Designing a minibinder against a DUF982 protein

How does a small helical protein grip a surface that is partly greasy and partly charged? The site on this DUF982 domain-containing protein, from the Rhizobium/Agrobacterium group, combines a loop of glycines and aromatic residues with strands and a helix carrying both acids and bases. Covering a ring can pay off, but every polar group taken out of water needs a new partner.

The target sequence: MTSDVTEANDAVWSSPVRVRVGYGFPETIRGPREALEYLNWRWPVREGTYYIKALKECAACLQRKLPLENVRETFVLASIEAKMLN

The starting binder, 94 residues long: MSIRERLEKRQKKLQKLGDRLYRKIKDEELMKEIEAEYDGVRSRALAAVQKLKAAESSARYKRRLSKLGKVVAEIEKELAELIEKFEKLLAELA

Folding the sequences together gives this model.
């Protein structure tokens, strides 16, 4: 359950998303701030429908314009699209 | 090279060492310990980089940067220590 107002830049999802960048350690992504960093700097391919959508939604969520948990769903879909979930 | 760029470069080096180390660790308990340590330092370094980015856009840049100096020094030390630890572990597991 999100707070009454999406918290500032440090808002976190009720359930984190685990991703693996390449062959390294799994990394726990706890919210839109961390997700946006991964989408900008760690993503294997900077294209795809869910990738573009996740970029926009994470940024908008940090500005309190979108529900926190809906953005999580989009990030999960982007992670699946890029074969990074798990 | 700016302070922010230096932190980002060290984060990238740590990630590359971590990729290699992950493939070599066989001990489950060691794996959990190293994963948690990496994730913690990674998260704190990211937070520091974001604060530096915000300070760079502030009209009060010099004052904000001065306040961040201790935090940045602490994170640089944590990154350097973990990089060294990963290098040692890679050598031991070779």
């Amino acid at each position: 359950m999100t707070s009454d107002v999406t918290e500032a830049n440090d808002a976190v999802w009720s359930s984190p998303v685990r991703v693996r960048v390449g062959y390294g350690f799994p990394e726990t992504i706890r919210g839109p701030r961390e997700a946006l960093e991964y989408l900008n700097w760690r993503w294997p391919v900077r294209e795809g429908t869910y990738y573009i959508k996740a970029l926009k939604e994470c940024a908008a969520c940090l500005q309190r314009k979108l529900p926190l948990e809906n953005v999580r769903e989009t990030f999960v879909l982007a992670s699946i699209e890029a074969k990074m979930l798990n | 090279m700016s302070i922010r760029e230096r932190l980002e470069k060290r984060q990238k080096k740590l990630q590359k060492l971590g990729d290699r180390l992950y493939r070599k660790i066989k001990d489950e308990e060691l794996m959990k310990e190293i994963e948690a340590e990496y994730d913690g330092v990674r998260s704190r370094a990211l937070a520091a980089v974001q604060k530096l980015k915000a300070a760079e856009s502030s009209a009060r840049y010099k004052r904000r940067l001065s306040k961040l100096g201790k935090v940045v020094a602490e994170i640089e030390k944590e990154l350097a220590e973990l990089i060294e630890k990963f290098e040692k572990l890679l050598a031991e597991l070779a």

All structures here are computed, as is every verdict on binding; nothing is measured. Each round makes substitutions in the best design so far, called the reference, and is compared with it.

Round 1. R42E reverses a charge on the binder's second helix. The arginine forms a salt bridge with target E27, hydrogen-bonds to target Y38 and the T28 backbone, and lies near target R30. The variant is predicted to be a weaker binder than the reference. It has no reliable pose, probably because glutamate cannot donate those hydrogen bonds and would repel E27.

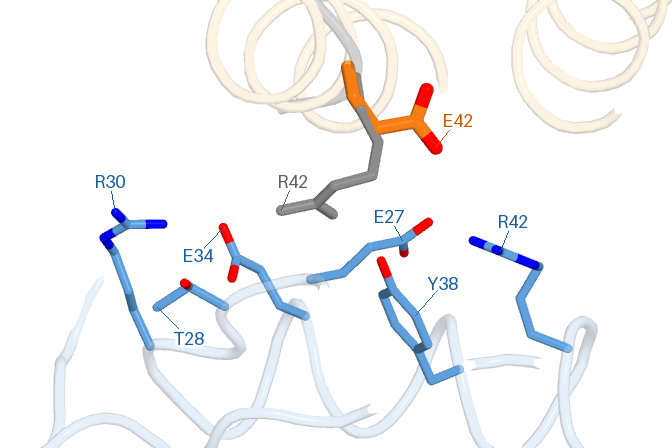
R42E overlaid on the reference pose near target E27, T28 and Y38, with the old side chain gray, the new one orange and target residues blue. Each close-up shows one of several predicted models, with close polar atoms joined by dashes; the description keeps to bonds found in a majority of the models.

Round 2. E35L replaces a second-helix glutamate that pairs with target R18 and rests against F25 and P26. The model rates this variant a worse binder and cannot place it with confidence. Leucine might still cover the rings, but it presumably leaves R18 without a partner.

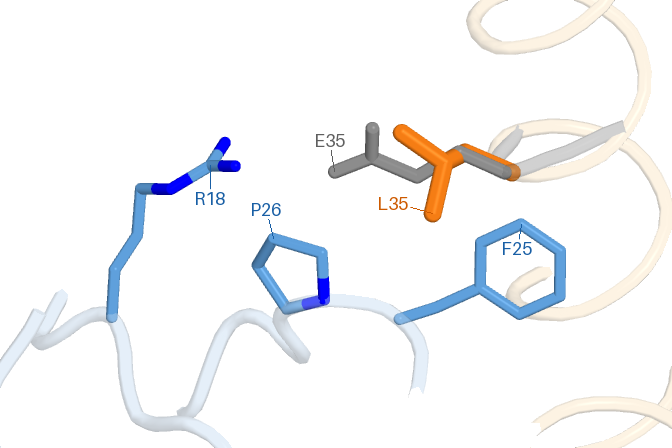
E35L overlaid on the reference pose, with target R18, F25 and P26.

Round 3. D19E lengthens a first-helix aspartate that only grazes target Y23 and G24. Per the model, binding moves upward, and this becomes the reference. E19 now sits against G24, although binder Y22 loses its hydrogen bond to target R20. The extra methylene seems to supply useful reach while preserving the charge.

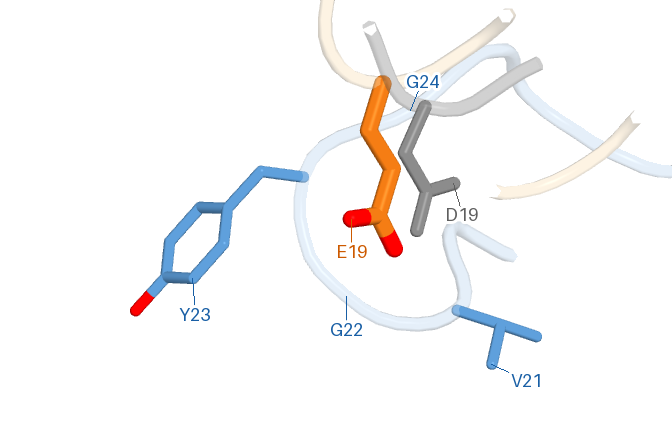
D19E beside target Y23 and G24.

Round 4. E19R/E35P changes both the glutamate against target G24 and the one paired with R18. With these introduced, predicted binding becomes far weaker. No dependable pose emerges. Proline removes the salt bridge and may distort the helix, while arginine reverses a charge beside the loop; their effects cannot be separated.

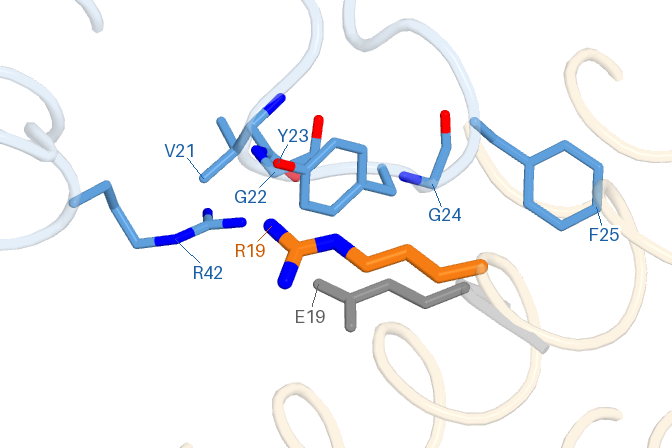
E19R overlaid on the reference pose, with target Y23, G24 and F25.

Round 5. E19L puts a hydrocarbon in place of the glutamate touching target G24. This variant is computed to bind far more weakly than the reference, with no clear placement. Filling space is apparently not enough here: the exposed loop backbone may prefer a polar neighbor.

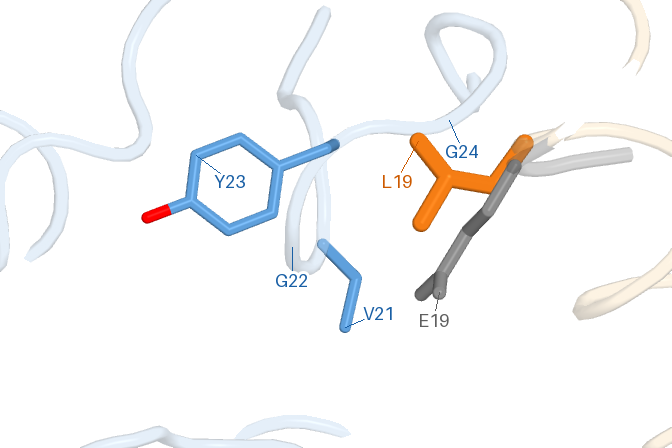
E19L overlaid on the reference pose, with target V21 through G24.

Round 6. F86A trims a third-helix phenylalanine that contacts target F25, as binder L21, Y22, M31 and I34 also do. The result is a much worse binder in the model, and its pose is uncertain. Alanine likely leaves a hole in the pocket around F25, and may loosen the binder's own core.

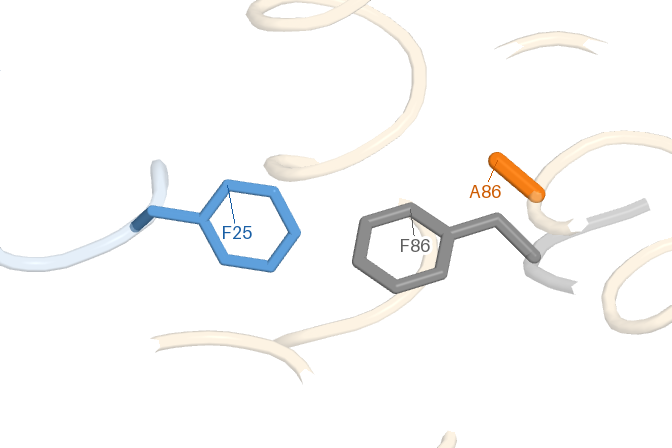
F86A with target F25.

Round 7. R23L swaps a first-helix arginine that makes only glancing contact with target Y23. Modelled binding drops sharply, and the complex cannot be placed reliably. So faint a contact does not explain the loss.

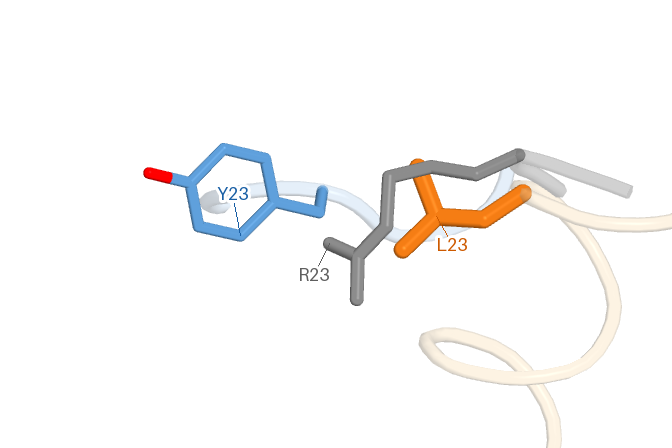
R23L with target Y23.

Round 8. Y38M replaces a second-helix tyrosine that lies against target F25 and E27 and hydrogen-bonds to the latter. The binder is predicted to become far weaker, with no trustworthy pose. Tyrosine plausibly does two jobs, offering a flat face to F25 and a hydroxyl to E27, and methionine supplies neither.

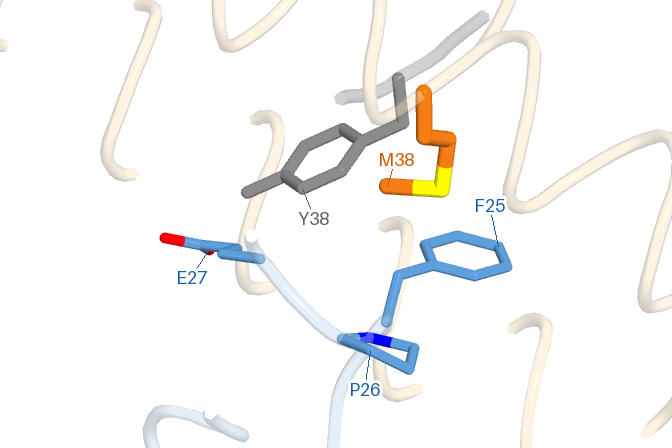
Y38M overlaid on the reference pose, with target F25, P26 and E27.

Round 9. Q15H changes a first-helix glutamine that hydrogen-bonds to target R42. The variant is predicted to be a far stronger binder and takes over as the reference. H15 nestles against target V21 and hydrogen-bonds to its backbone, while binder E19 trades its G24 contact for a hydrogen bond to the Y23 backbone. The compact, polar ring may help seat this helix along the loop.

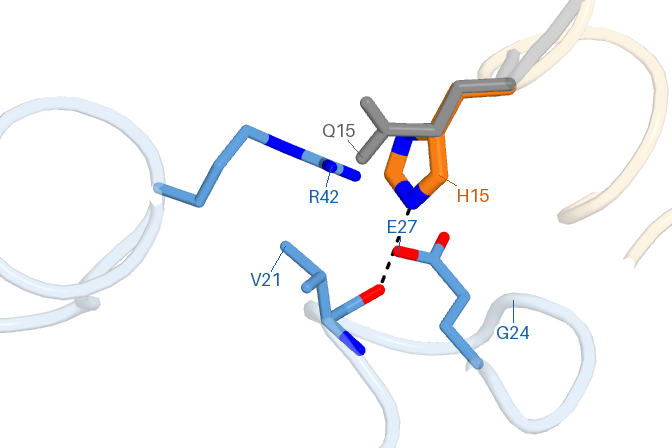
Q15H with target V21, G24, E27 and R42.

Round 10. L46M/Q50L alters neighboring turns of the second helix, where leucine touches target E34 and E37 and glutamine touches R33. The pair makes a better binder by computation, giving a new reference. M46 keeps the old contacts and reaches target Y38, while L50 spans R33 and E37. Both probably cover the carbon stems of charged side chains, though neither can be credited alone.

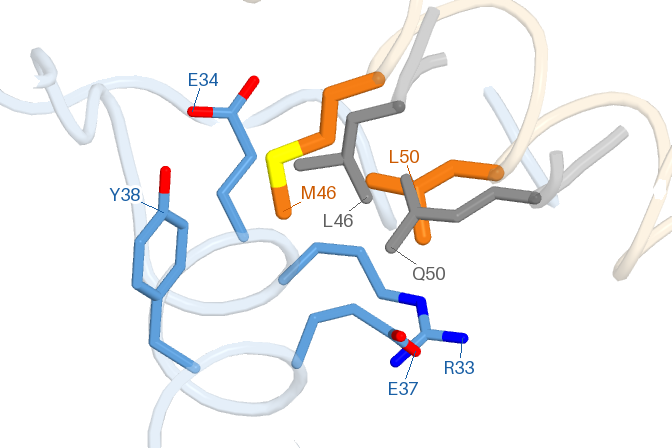
L46M/Q50L with target R33, E34, E37 and Y38.

Round 11. E35K/Y38W replaces the binder's partner for target R18 and its tyrosine against F25 and E27. Per the model, binding falls steeply. No convincing pose remains. Lysine would repel R18, and tryptophan is bulkier and lacks the hydroxyl, so either could be responsible.

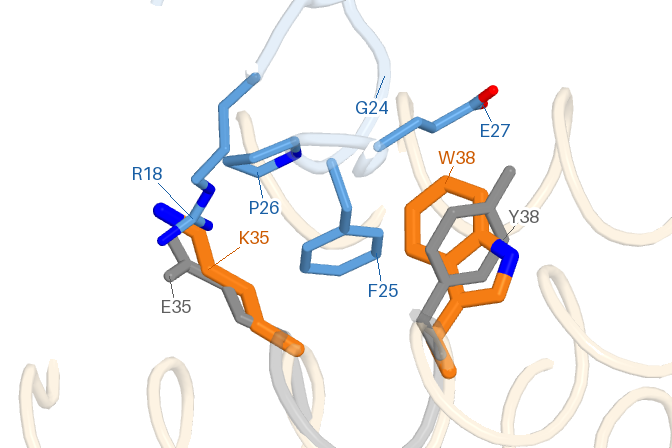
E35K/Y38W overlaid on the reference pose, with target R18, F25 and E27.

Round 12. R64K exchanges one base for another on the third helix, where the arginine touches target D4. Predicted binding is neither tighter nor weaker, so the reference stands. Lysine makes no lasting contact with the target, which suggests that touching D4 contributes little.

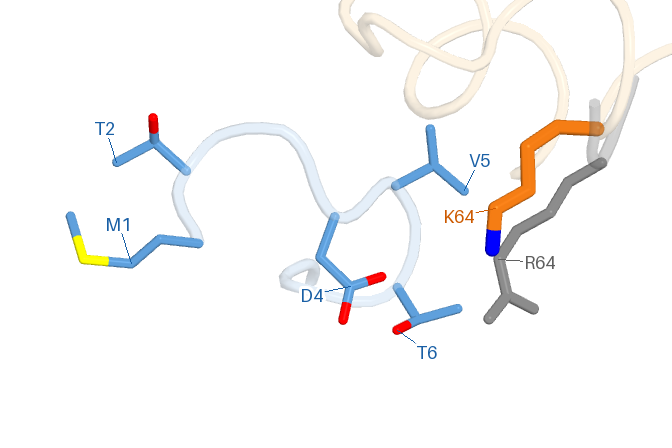
R64K near target T2, D4 and V5.

Round 13. L50P puts proline where the binder's leucine spans target R33 and E37. The variant is expected to bind more weakly than the reference. Proline hardly reaches either residue, binder M46 loses target E34, and binder K53 loses its salt bridge to E37. The R42 side chains of binder and target also draw close, like charge to like. A distorted helix could explain these spreading changes.

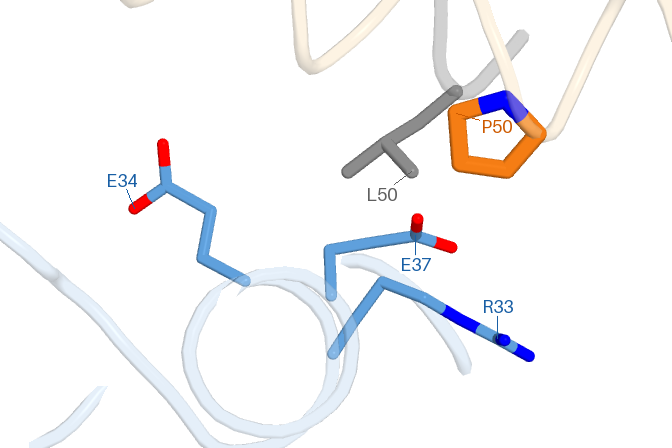
L50P with target R33, E34 and E37.

Round 14. D39S shortens a second-helix aspartate. Paired with target R30 in the starting design, it now lies against E27 and T28, hydrogen-bonding to both the backbone and side chain of T28. The model finds a far worse binder, without a settled pose. Serine is probably too short to reproduce the carboxylate's bonds.

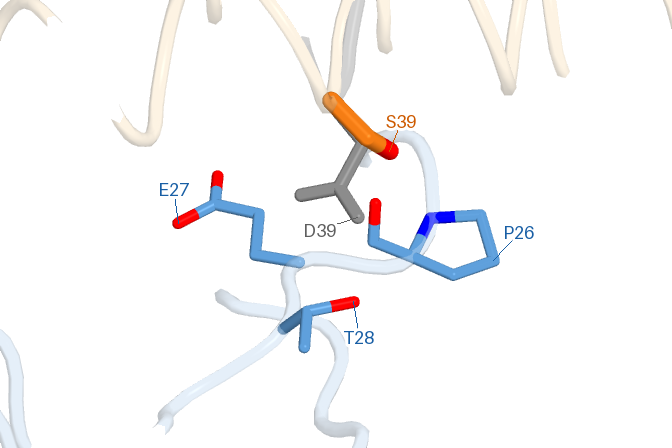
D39S overlaid on the reference pose, with target P26, E27 and T28.

Round 15. D39I/R64Q replaces that same aspartate at target T28, along with the arginine touching D4. Computed binding moves far downward, and the placement is unreliable. Isoleucine's side chain cannot hydrogen-bond, so round 14 makes it the likelier cause, although R64Q may contribute.

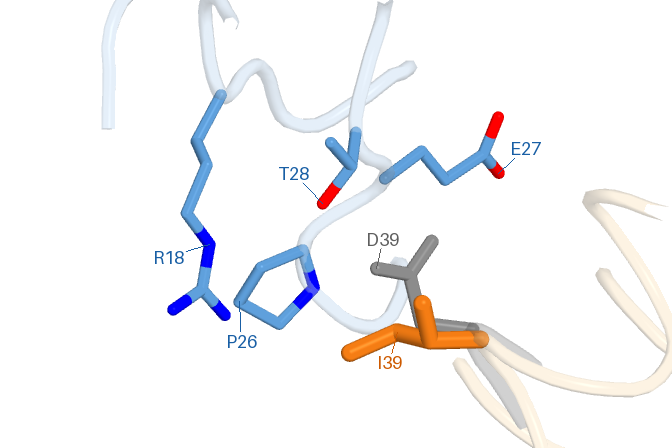
D39I overlaid on the reference pose, with target P26, E27 and T28.

Round 16. E35D keeps the charge but shortens the binder side chain that reaches target R18, F25 and P26. The binder becomes much weaker in the prediction, with no firm pose. Taken with round 2, this suggests that the position needs both the acid and glutamate's length.

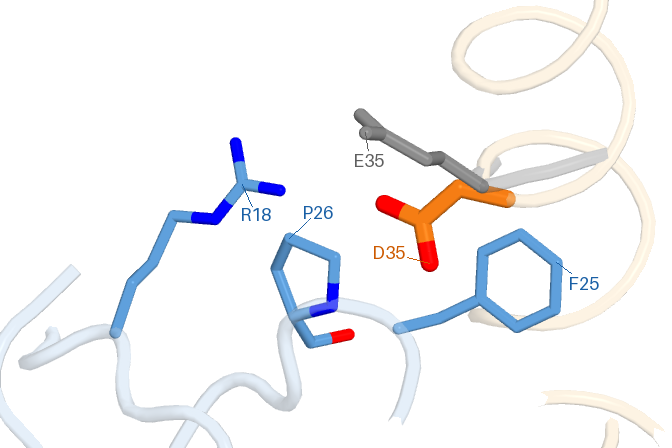
E35D overlaid on the reference pose, with target R18, F25 and P26.

Round 17. S43D/R64Q changes a second-helix serine hydrogen-bonded to target R30, plus the arginine at target D4. This variant is predicted to bind far more weakly than the reference and cannot be confidently positioned. An acid might seem to suit R30, but it could clash electrostatically with binder D39 one turn away. R64Q is never tested alone, so the cause stays open.

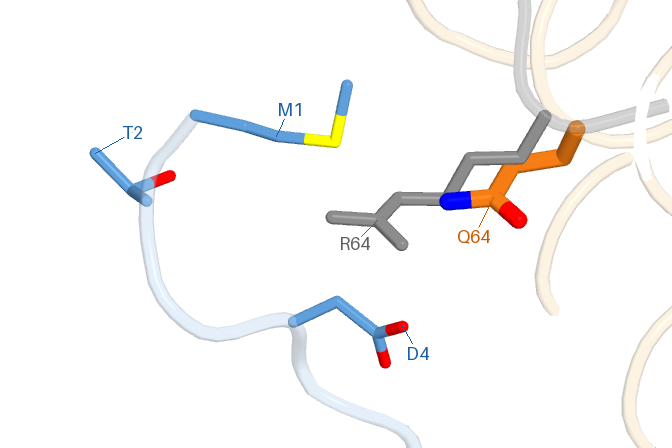
R64Q overlaid on the reference pose, with target M1, T2 and D4.

The best design overall comes from round 10 and carries Q15H/D19E/L46M/Q50L. It is predicted to bind far better than the starting design, with a confidently modelled interface.

Its sequence: MSIRERLEKRQKKLHKLGERLYRKIKDEELMKEIEAEYDGVRSRAMAAVLKLKAAESSARYKRRLSKLGKVVAEIEKELAELIEKFEKLLAELA

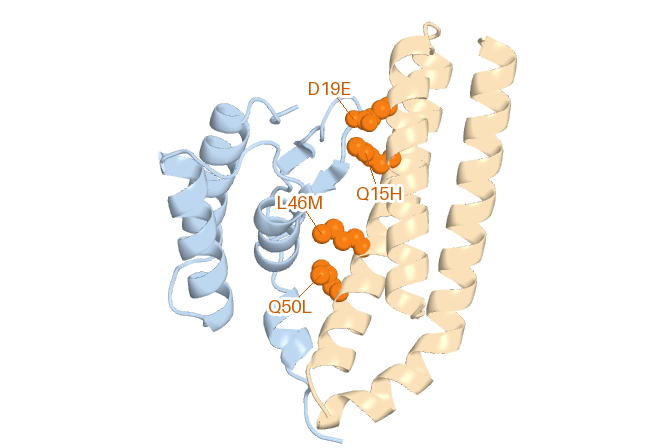
The final complex, with the target pale blue, the binder pale orange and side chains that differ from the start as orange spheres.

What does this target want? The predictions favor a hydrophobic pocket around target F25, built from binder L21, Y22, I25, M31, I34, Y38 and F86. Of these, only Y38 and F86 are varied, and both appear to need their rings.

Around that pocket, they favor polar side chains of the right length. Binder E35 meets target R18, binder Y38 and R42 hold E27, and D39 bonds to T28. Binder H15 and E19 engage the loop backbone at V21 and Y23. Against the target helix, binder M46 and L50 are favored as a pair, with S43 and K53 supplying polar contacts alongside. Position 64 tolerates lysine as well as arginine.

The predictions argue against reversing the charge of binder R42, shortening E35 or D39, putting leucine at 19, 23 or 35, and placing proline in the second helix. Keeping a charge is no guarantee: glutamate is favored over aspartate at both 19 and 35, apparently because it reaches farther.